# Designing a minibinder for a DUF1036 protein

## The starting design

The starting design is a 66-residue minibinder that lays its first strand alongside a strand of its target, the DUF1036 domain-containing protein of Nakamurella sp. PAMC28650. All structures and binding outcomes here are computed predictions, not measurements.

Target: MPMQLCFQNNYSSPLSVAVMWWNPDGCGDYGNWGTRGWWNLNPGETVHTDVWTANRYFYFYAEAWDGGVWSGPYGAQVPYESFDSCAGIGSTADHVVGMREVDAGWWFWSYATYTVGLS

Starting design: QRAEEVLELLVRYLESKGYEVEVEITAEEGEPTDVYIAAFEPDEDEPVKEFYFLVDGDDIRLLKQN

The two are predicted to dock like this:
């Protein structure tokens, strides 16, 4: 059963989020990982994205307008503008961010949501 | 991982009784994880059972239950 990815801005500045998730149905010819952004969140906002994963792991990058960053060691090319793509479809015009791994555990739920709090 | 297995057993039990179950997980680095479990009778939009758990590694604490 897939799990819905959600993000909550518990920080003091607006921020933008991009994700990388297991998407074999959409990205089967490009290594099976989807990339999508950007969700813009004001402080206190929660977004329920339209991204669902059946993988224990997913990845995100967030950048706040005041310069705060949530990142990790998993490189991903992301456009500056809104996008819906596959990790295997790179562009030399895109910038590279380091994504943070989330280990959501093994969840097998109908209507499950997983919210990452950012602070 | 034992915390997830214990909570999965609760969800499976509720499903076995005919409830529709929603699970909401909220996690933030450096904090315990909140896990909310709600059971609904089919086609109802208010839960008949709710469980609020706090998960910290292998430790599970039930904070509230209706």

Target residues are always identified as such; all others belong to the binder. Val23, Ile25 and Ala27 form backbone hydrogen bonds with target Thr113, Thr115 and Gly117. On the first helix, Glu4 and Glu8 lie against a patch formed by target Trp106, Trp107 and Trp109. In the loop after the strand, Glu28 hydrogen-bonds to target Asn10 and Ser119, and Glu29 forms a salt bridge with target Arg100.

## The paired strand and its neighbors

If we put glutamine in place of Glu4, aspartate in place of Glu8, alanine in place of Val11 and lysine in place of Glu29, should we expect improvement?

Result: No, expect a steep decline. The mutant has no reliable placement on the target. Lysine would face target Arg100 with a like charge, though any of the four changes may contribute.

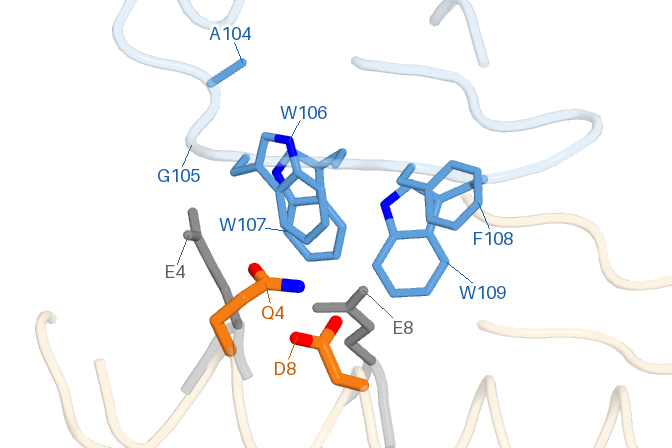
Asp8 and Gln4 overlaid on the earlier pose near target Trp106, Trp107 and Trp109, with old side chains gray, new ones orange and target residues blue. Here and below, any dashes link polar atoms that lie close in one sampled model; the text counts only contacts that most of the models share.

Does a mutant with serine in place of Val23 and arginine in place of Glu29 at least match the current lead?

Result: No, it is predicted to fall far short. No dependable pose emerges. A positive charge again replaces the partner of target Arg100, and serine generally favors strands less than valine does.

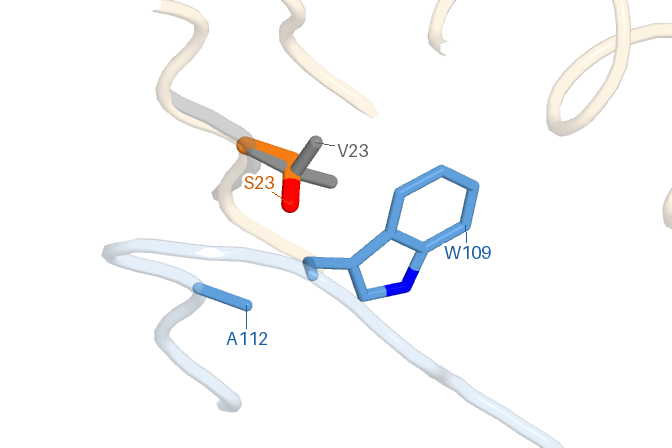
Ser23 overlaid on the earlier pose near target Trp109 and Ala112.

Is the binder likely to be stickier with histidine in place of Glu4, glutamine in place of Glu24, lysine in place of Ile25 and leucine in place of Thr26?

Result: No, likely far less sticky. Its placement is uncertain. Ile25 rests against target Trp107 and Tyr114, a nonpolar setting that probably suits lysine poorly.

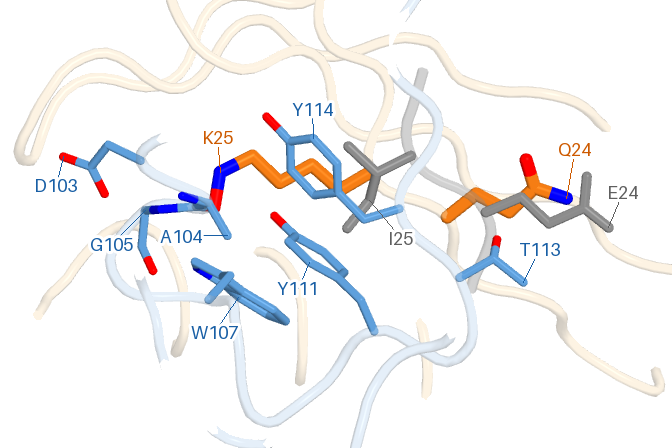
Lys25 and Gln24 with target Trp107, Thr113 and Tyr114.

Is binding tighter or looser with arginine in place of Leu7, leucine in place of Glu22, serine in place of Thr26 and leucine in place of Ala27?

Result: Much looser, by prediction, and without a settled pose. Ala27 sits against target Tyr114 while its backbone pairs with the target strand, so a bulkier residue may disturb that pairing.

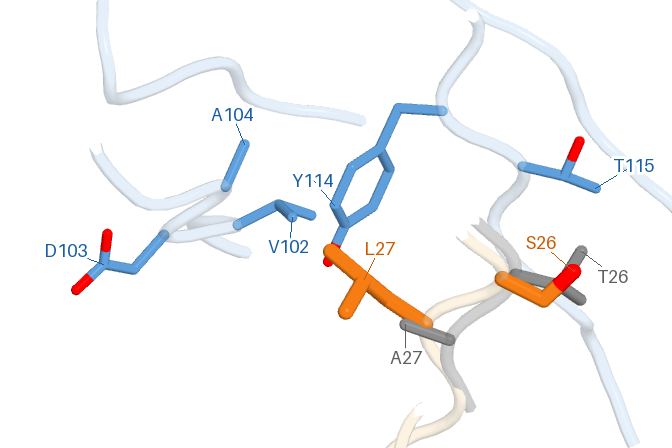
Leu27 and Ser26 overlaid on the earlier pose near target Tyr114 and Thr115.

How does the interaction respond to aspartate in place of Glu8, tyrosine in place of Glu22, lysine in place of Glu24 and phenylalanine in place of Ala27?

Result: The predicted interaction is greatly diminished. Crowding at position 27 is again plausible, but there is no trustworthy pose to show it.

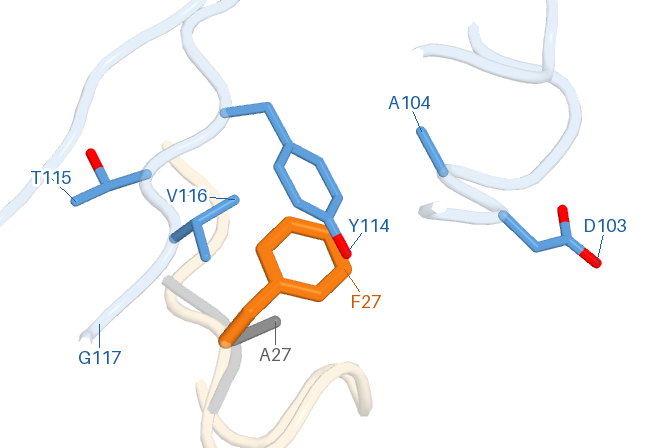
Phe27 overlaid on the earlier pose near target Tyr114 and Gly117.

Should we expect improvement from arginine in place of Glu22, threonine in place of Val23, glutamate in place of Ile25 and arginine in place of Glu28?

Result: No, expect a large decline. The mutant cannot be placed reliably. It puts a charge at nonpolar position 25 and removes the carboxylate that bonds to target Asn10 and Ser119, either of which could be costly.

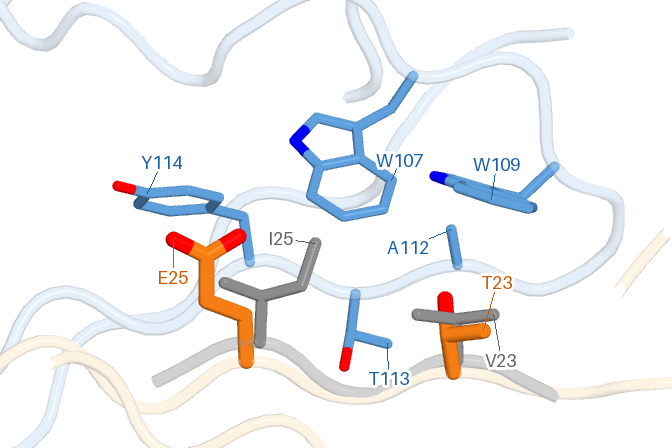
Glu25 and Thr23 overlaid on the earlier pose near target Trp107 and Tyr114.

## Around the target's tryptophans

With tryptophan in place of Leu7 and arginine in place of Glu8, is the mutant at least as good as the current lead?

Result: No, it is predicted to be far worse, with no clear pose. Leu7 has no lasting target contact, while Glu8 lies against target Trp106 and Trp109. Two larger residues may crowd this patch or disturb the binder's own packing.

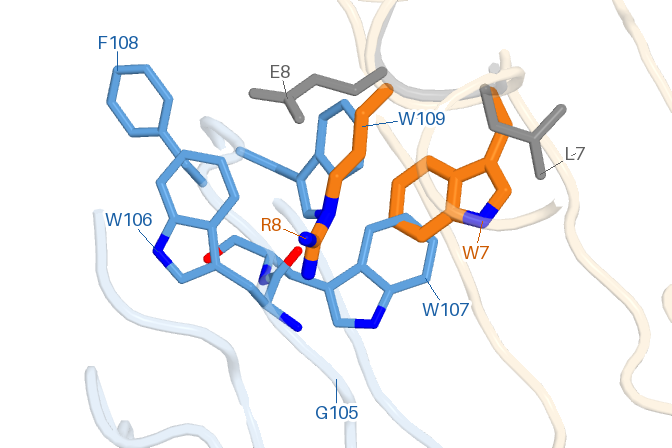
Arg8 and Trp7 overlaid on the earlier pose near target Trp106, Trp107 and Trp109.

Are leucine in place of Glu8, methionine in place of Glu22, tyrosine in place of Ile25 and serine in place of Ala27 likely to make the binder stickier?

Result: No, likely much less sticky. Its position is unresolved. Both residues that meet target Tyr114 become larger and more polar, which may spoil their fit.

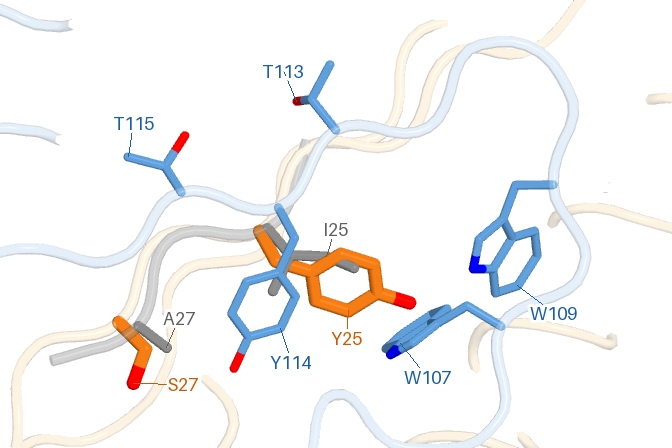
Tyr25 and Ser27 overlaid on the earlier pose near target Trp107 and Tyr114.

Is a mutant with arginine in place of Glu8 and glutamate in place of Ile25 a tighter or looser binder?

Result: Predicted to be far looser, with no convincing pose. Both changes appear in earlier poor mutants, so either may be responsible. Burying glutamate against target Trp107 and Tyr114 would probably be unfavorable.

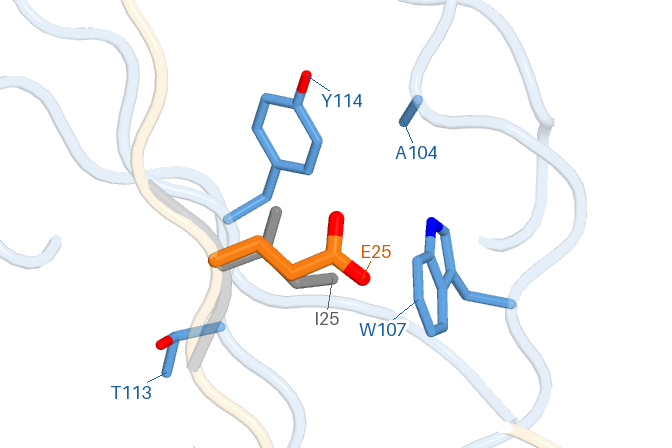
Glu25 overlaid on the earlier pose near target Trp107 and Tyr114.

What happens to the interaction with alanine in place of Glu8 and threonine in place of Arg61?

Result: The predicted interaction is enhanced, and this mutant becomes the current lead. Ala8 only grazes target Trp106 and Trp107, but Glu5 now settles against target Trp106. Removing a long, charged side chain may let the helix sit better. Position 61 has no stable target contact before or after, though its contribution cannot be separated out.

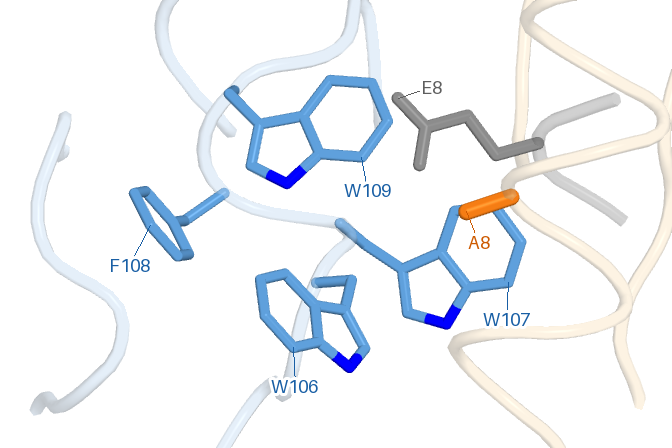
Ala8 with target Trp106, Trp107 and Trp109.

If we put methionine in place of Glu5, phenylalanine in place of Tyr13, aspartate in place of Glu24 and asparagine in place of Thr33, should the binder improve?

Result: Yes, improvement is expected, and all four changes carry forward. Where Glu24 only brushes target Thr113, the shorter Asp24 hydrogen-bonds to both its side chain and its backbone, a plausible source of the gain. Met5 gives up a hydrogen bond to target Trp106 while Glu4 gains one, and Ala8 now rests on target Trp107.

Val23 trades its contacts with target Ala112 and Thr113 for target Tyr111, and Ile25 leaves target Trp107. Positions 13 and 33 stay off the interface.

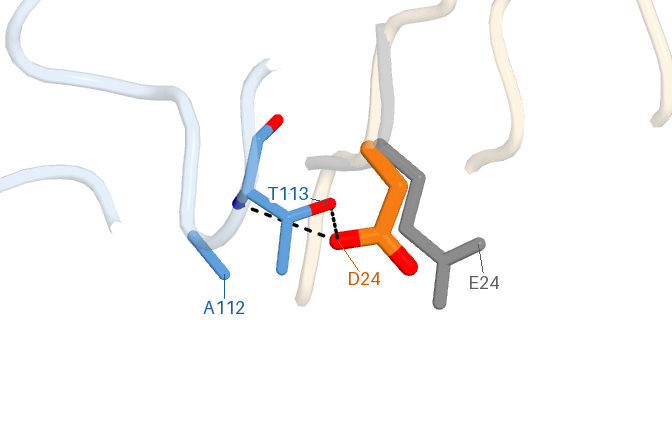
Asp24 with target Ala112 and Thr113.

## The strand and the following loop

Does a mutant with leucine in place of Glu4, lysine in place of Glu22, serine in place of Asp24 and aspartate in place of Glu28 measure up to the current lead?

Result: No, it is predicted to fall well short. Asp28 still touches target Gly117 but loses the hydrogen bonds to target Asn10 and Ser119, presumably for lack of reach. Ser24 bonds only to the side chain of target Thr113. Leu4 meets target Trp107 but cannot keep glutamate's hydrogen bond to target Trp106.

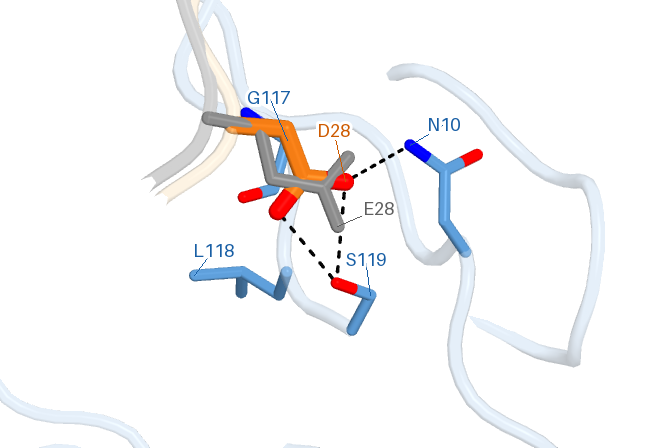
Asp28 with target Asn10, Gly117 and Ser119.

Is the binder likely to be stickier with glycine in place of Glu4, tyrosine in place of Leu7, glutamate in place of Asp24 and methionine in place of Glu29?

Result: No, likely far less sticky, and it has no dependable pose. All four replaced residues touch the target in the current lead, including Leu7 at target Trp107. Methionine cannot form the salt bridge to target Arg100, and glycine may loosen the helix.

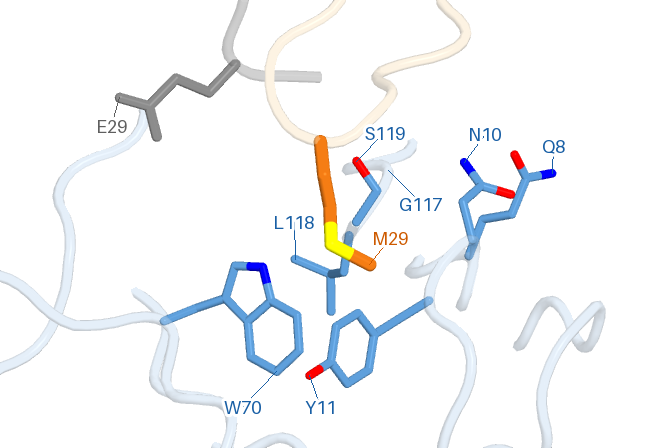
Met29 overlaid on the earlier pose near target Asn10, Trp70 and Ser119.

Is binding tighter or looser with glutamate in place of Arg12, lysine in place of Glu31, histidine in place of Tyr36 and leucine in place of Lys49?

Result: Predicted to be tighter, making this the current lead. Lys31 just reaches target Ser119, and the other three make no lasting target contact. The contacts do not explain the gain.

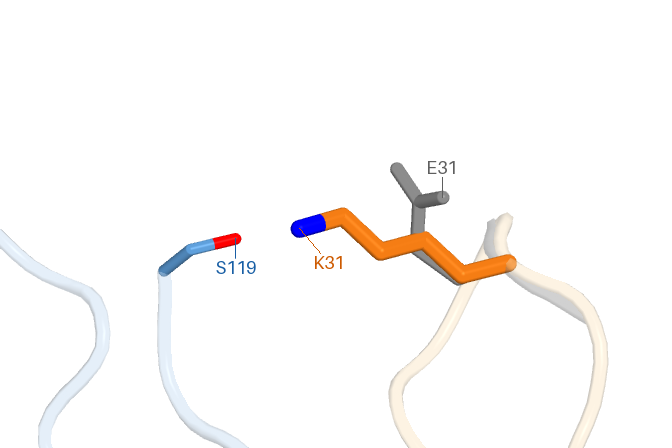
Lys31 with target Ser119.

How do glycine in place of Ala8 and threonine in place of Val23 alter the interaction?

Result: The predicted interaction is diminished. Gly8 hardly reaches target Trp107, and Thr23 loses that ring while keeping its contacts with target Tyr111 and Ala112. Both changes remove nonpolar surface from the same tryptophan, which may explain the decline.

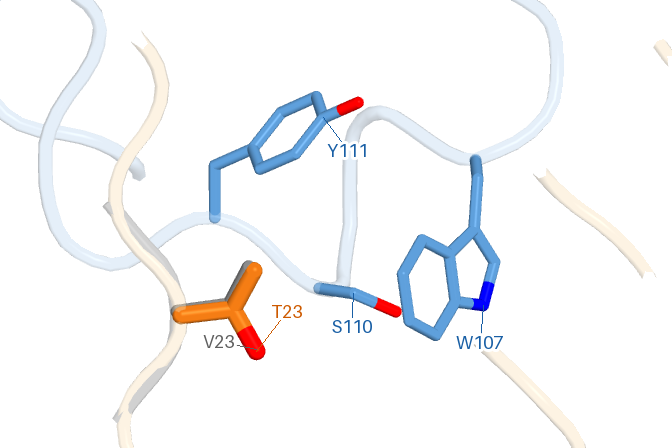
Thr23 with target Trp107 and Tyr111.

## The amino terminus, strand and loop

Should we expect improvement from lysine in place of Gln1, glycine in place of Glu4, phenylalanine in place of Met5 and arginine in place of Glu28?

Result: No, expect a large decline. Arg28 stays against target Gly117 but loses the hydrogen bonds to target Asn10 and Ser119. Phe5 keeps methionine's contact with target Trp106, but Gly4 loses the hydrogen bond there. Contacts also shift at Ala8, Val23 and Ile25, apparently without making up the loss.

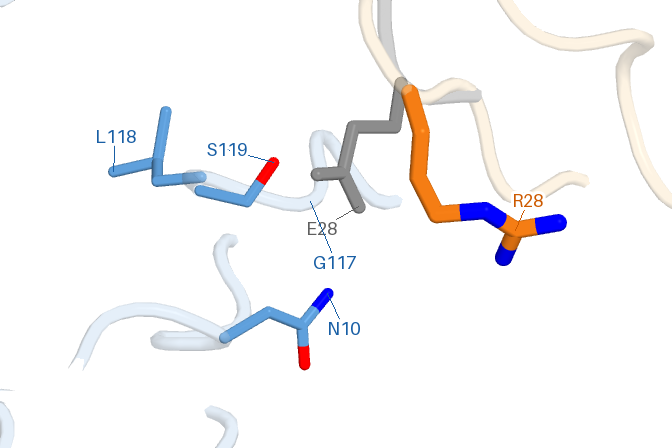
Arg28 with target Asn10, Gly117 and Ser119.

With alanine in place of Gln1 and valine in place of Ile25, is the mutant at least as good as the current lead?

Result: Yes, it is predicted to be about equal, though the changes are not carried forward. Valine, also branched and nonpolar, preserves the contacts with target Tyr111 and Tyr114 and the backbone pairing. Either residue at position 1 only skims target Trp106.

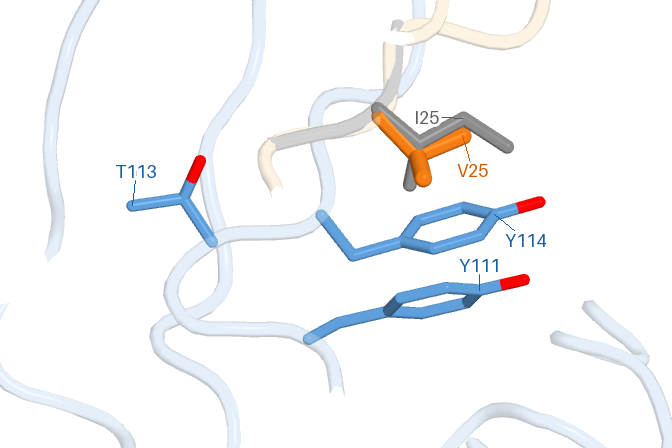
Val25 with target Tyr111, Thr113 and Tyr114.

Are asparagine in place of Gln1 and glutamate in place of Asp24 likely to make the binder stickier?

Result: No, likely much less sticky. Glu24 loses aspartate's hydrogen bonds to target Thr113, and Glu4 slips from target Trp106 to target Trp107. Position 1 remains marginal, so the extra length at position 24 is the likelier cause.

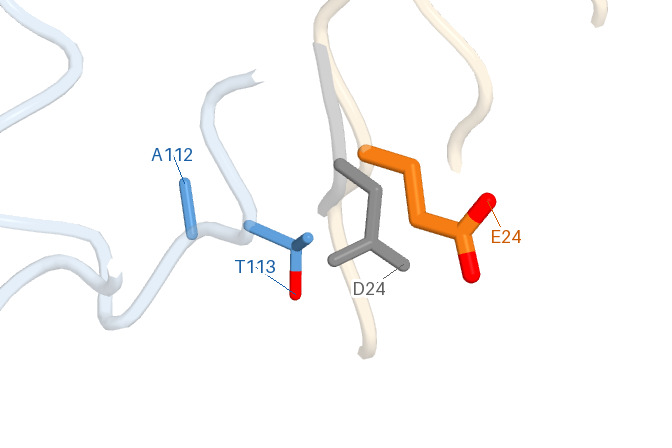
Glu24 with target Ala112 and Thr113.

## The whole interface

The best design overall is the current lead, predicted to bind far better than the start. It carries Ala8 and Thr61 from one mutant; Met5, Phe13, Asp24 and Asn33 from another; and Glu12, Lys31, His36 and Leu49 from a third.

Final design: QRAEMVLALLVEFLESKGYEVEVDITAEEGKPNDVHIAAFEPDEDEPVLEFYFLVDGDDITLLKQN

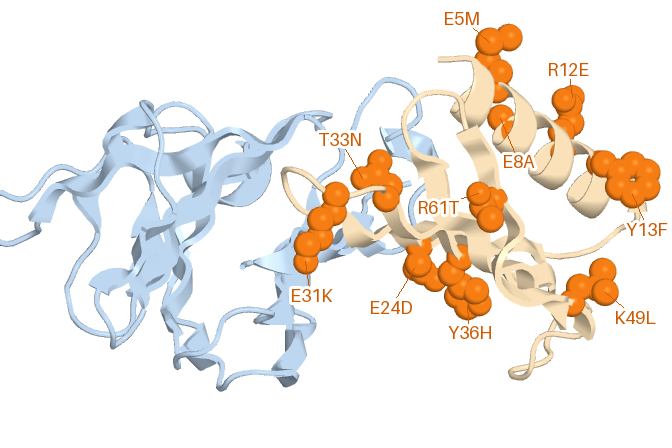
The final complex, with the target pale blue, the binder pale orange and side chains that differ from the start as orange spheres.

Because every mutant combines changes, preferences at single positions are inferences. The predictions favor a strand, positions 23 to 27, paired with the target backbone from Ala112 to Gly117. It does best with valine at 23, aspartate at 24, isoleucine or valine at 25 and a small alanine at 27.

In the loop, the predictions favor glutamate at 28, long enough to reach target Asn10 and Ser119, and a negative charge at 29 for target Arg100. On the helix, they favor Glu4 and Met5 beside target Trp106, with nonpolar Leu7, Ala8 and Val11 around target Trp107.

They disfavor charge at 25, bulk at 27, positive residues at 28 or 29, polar residues at 23, and either glycine or a large side chain at 8. Side-chain length appears to matter even when charge is kept: the shorter acid is favored at 24 and the longer one at 28.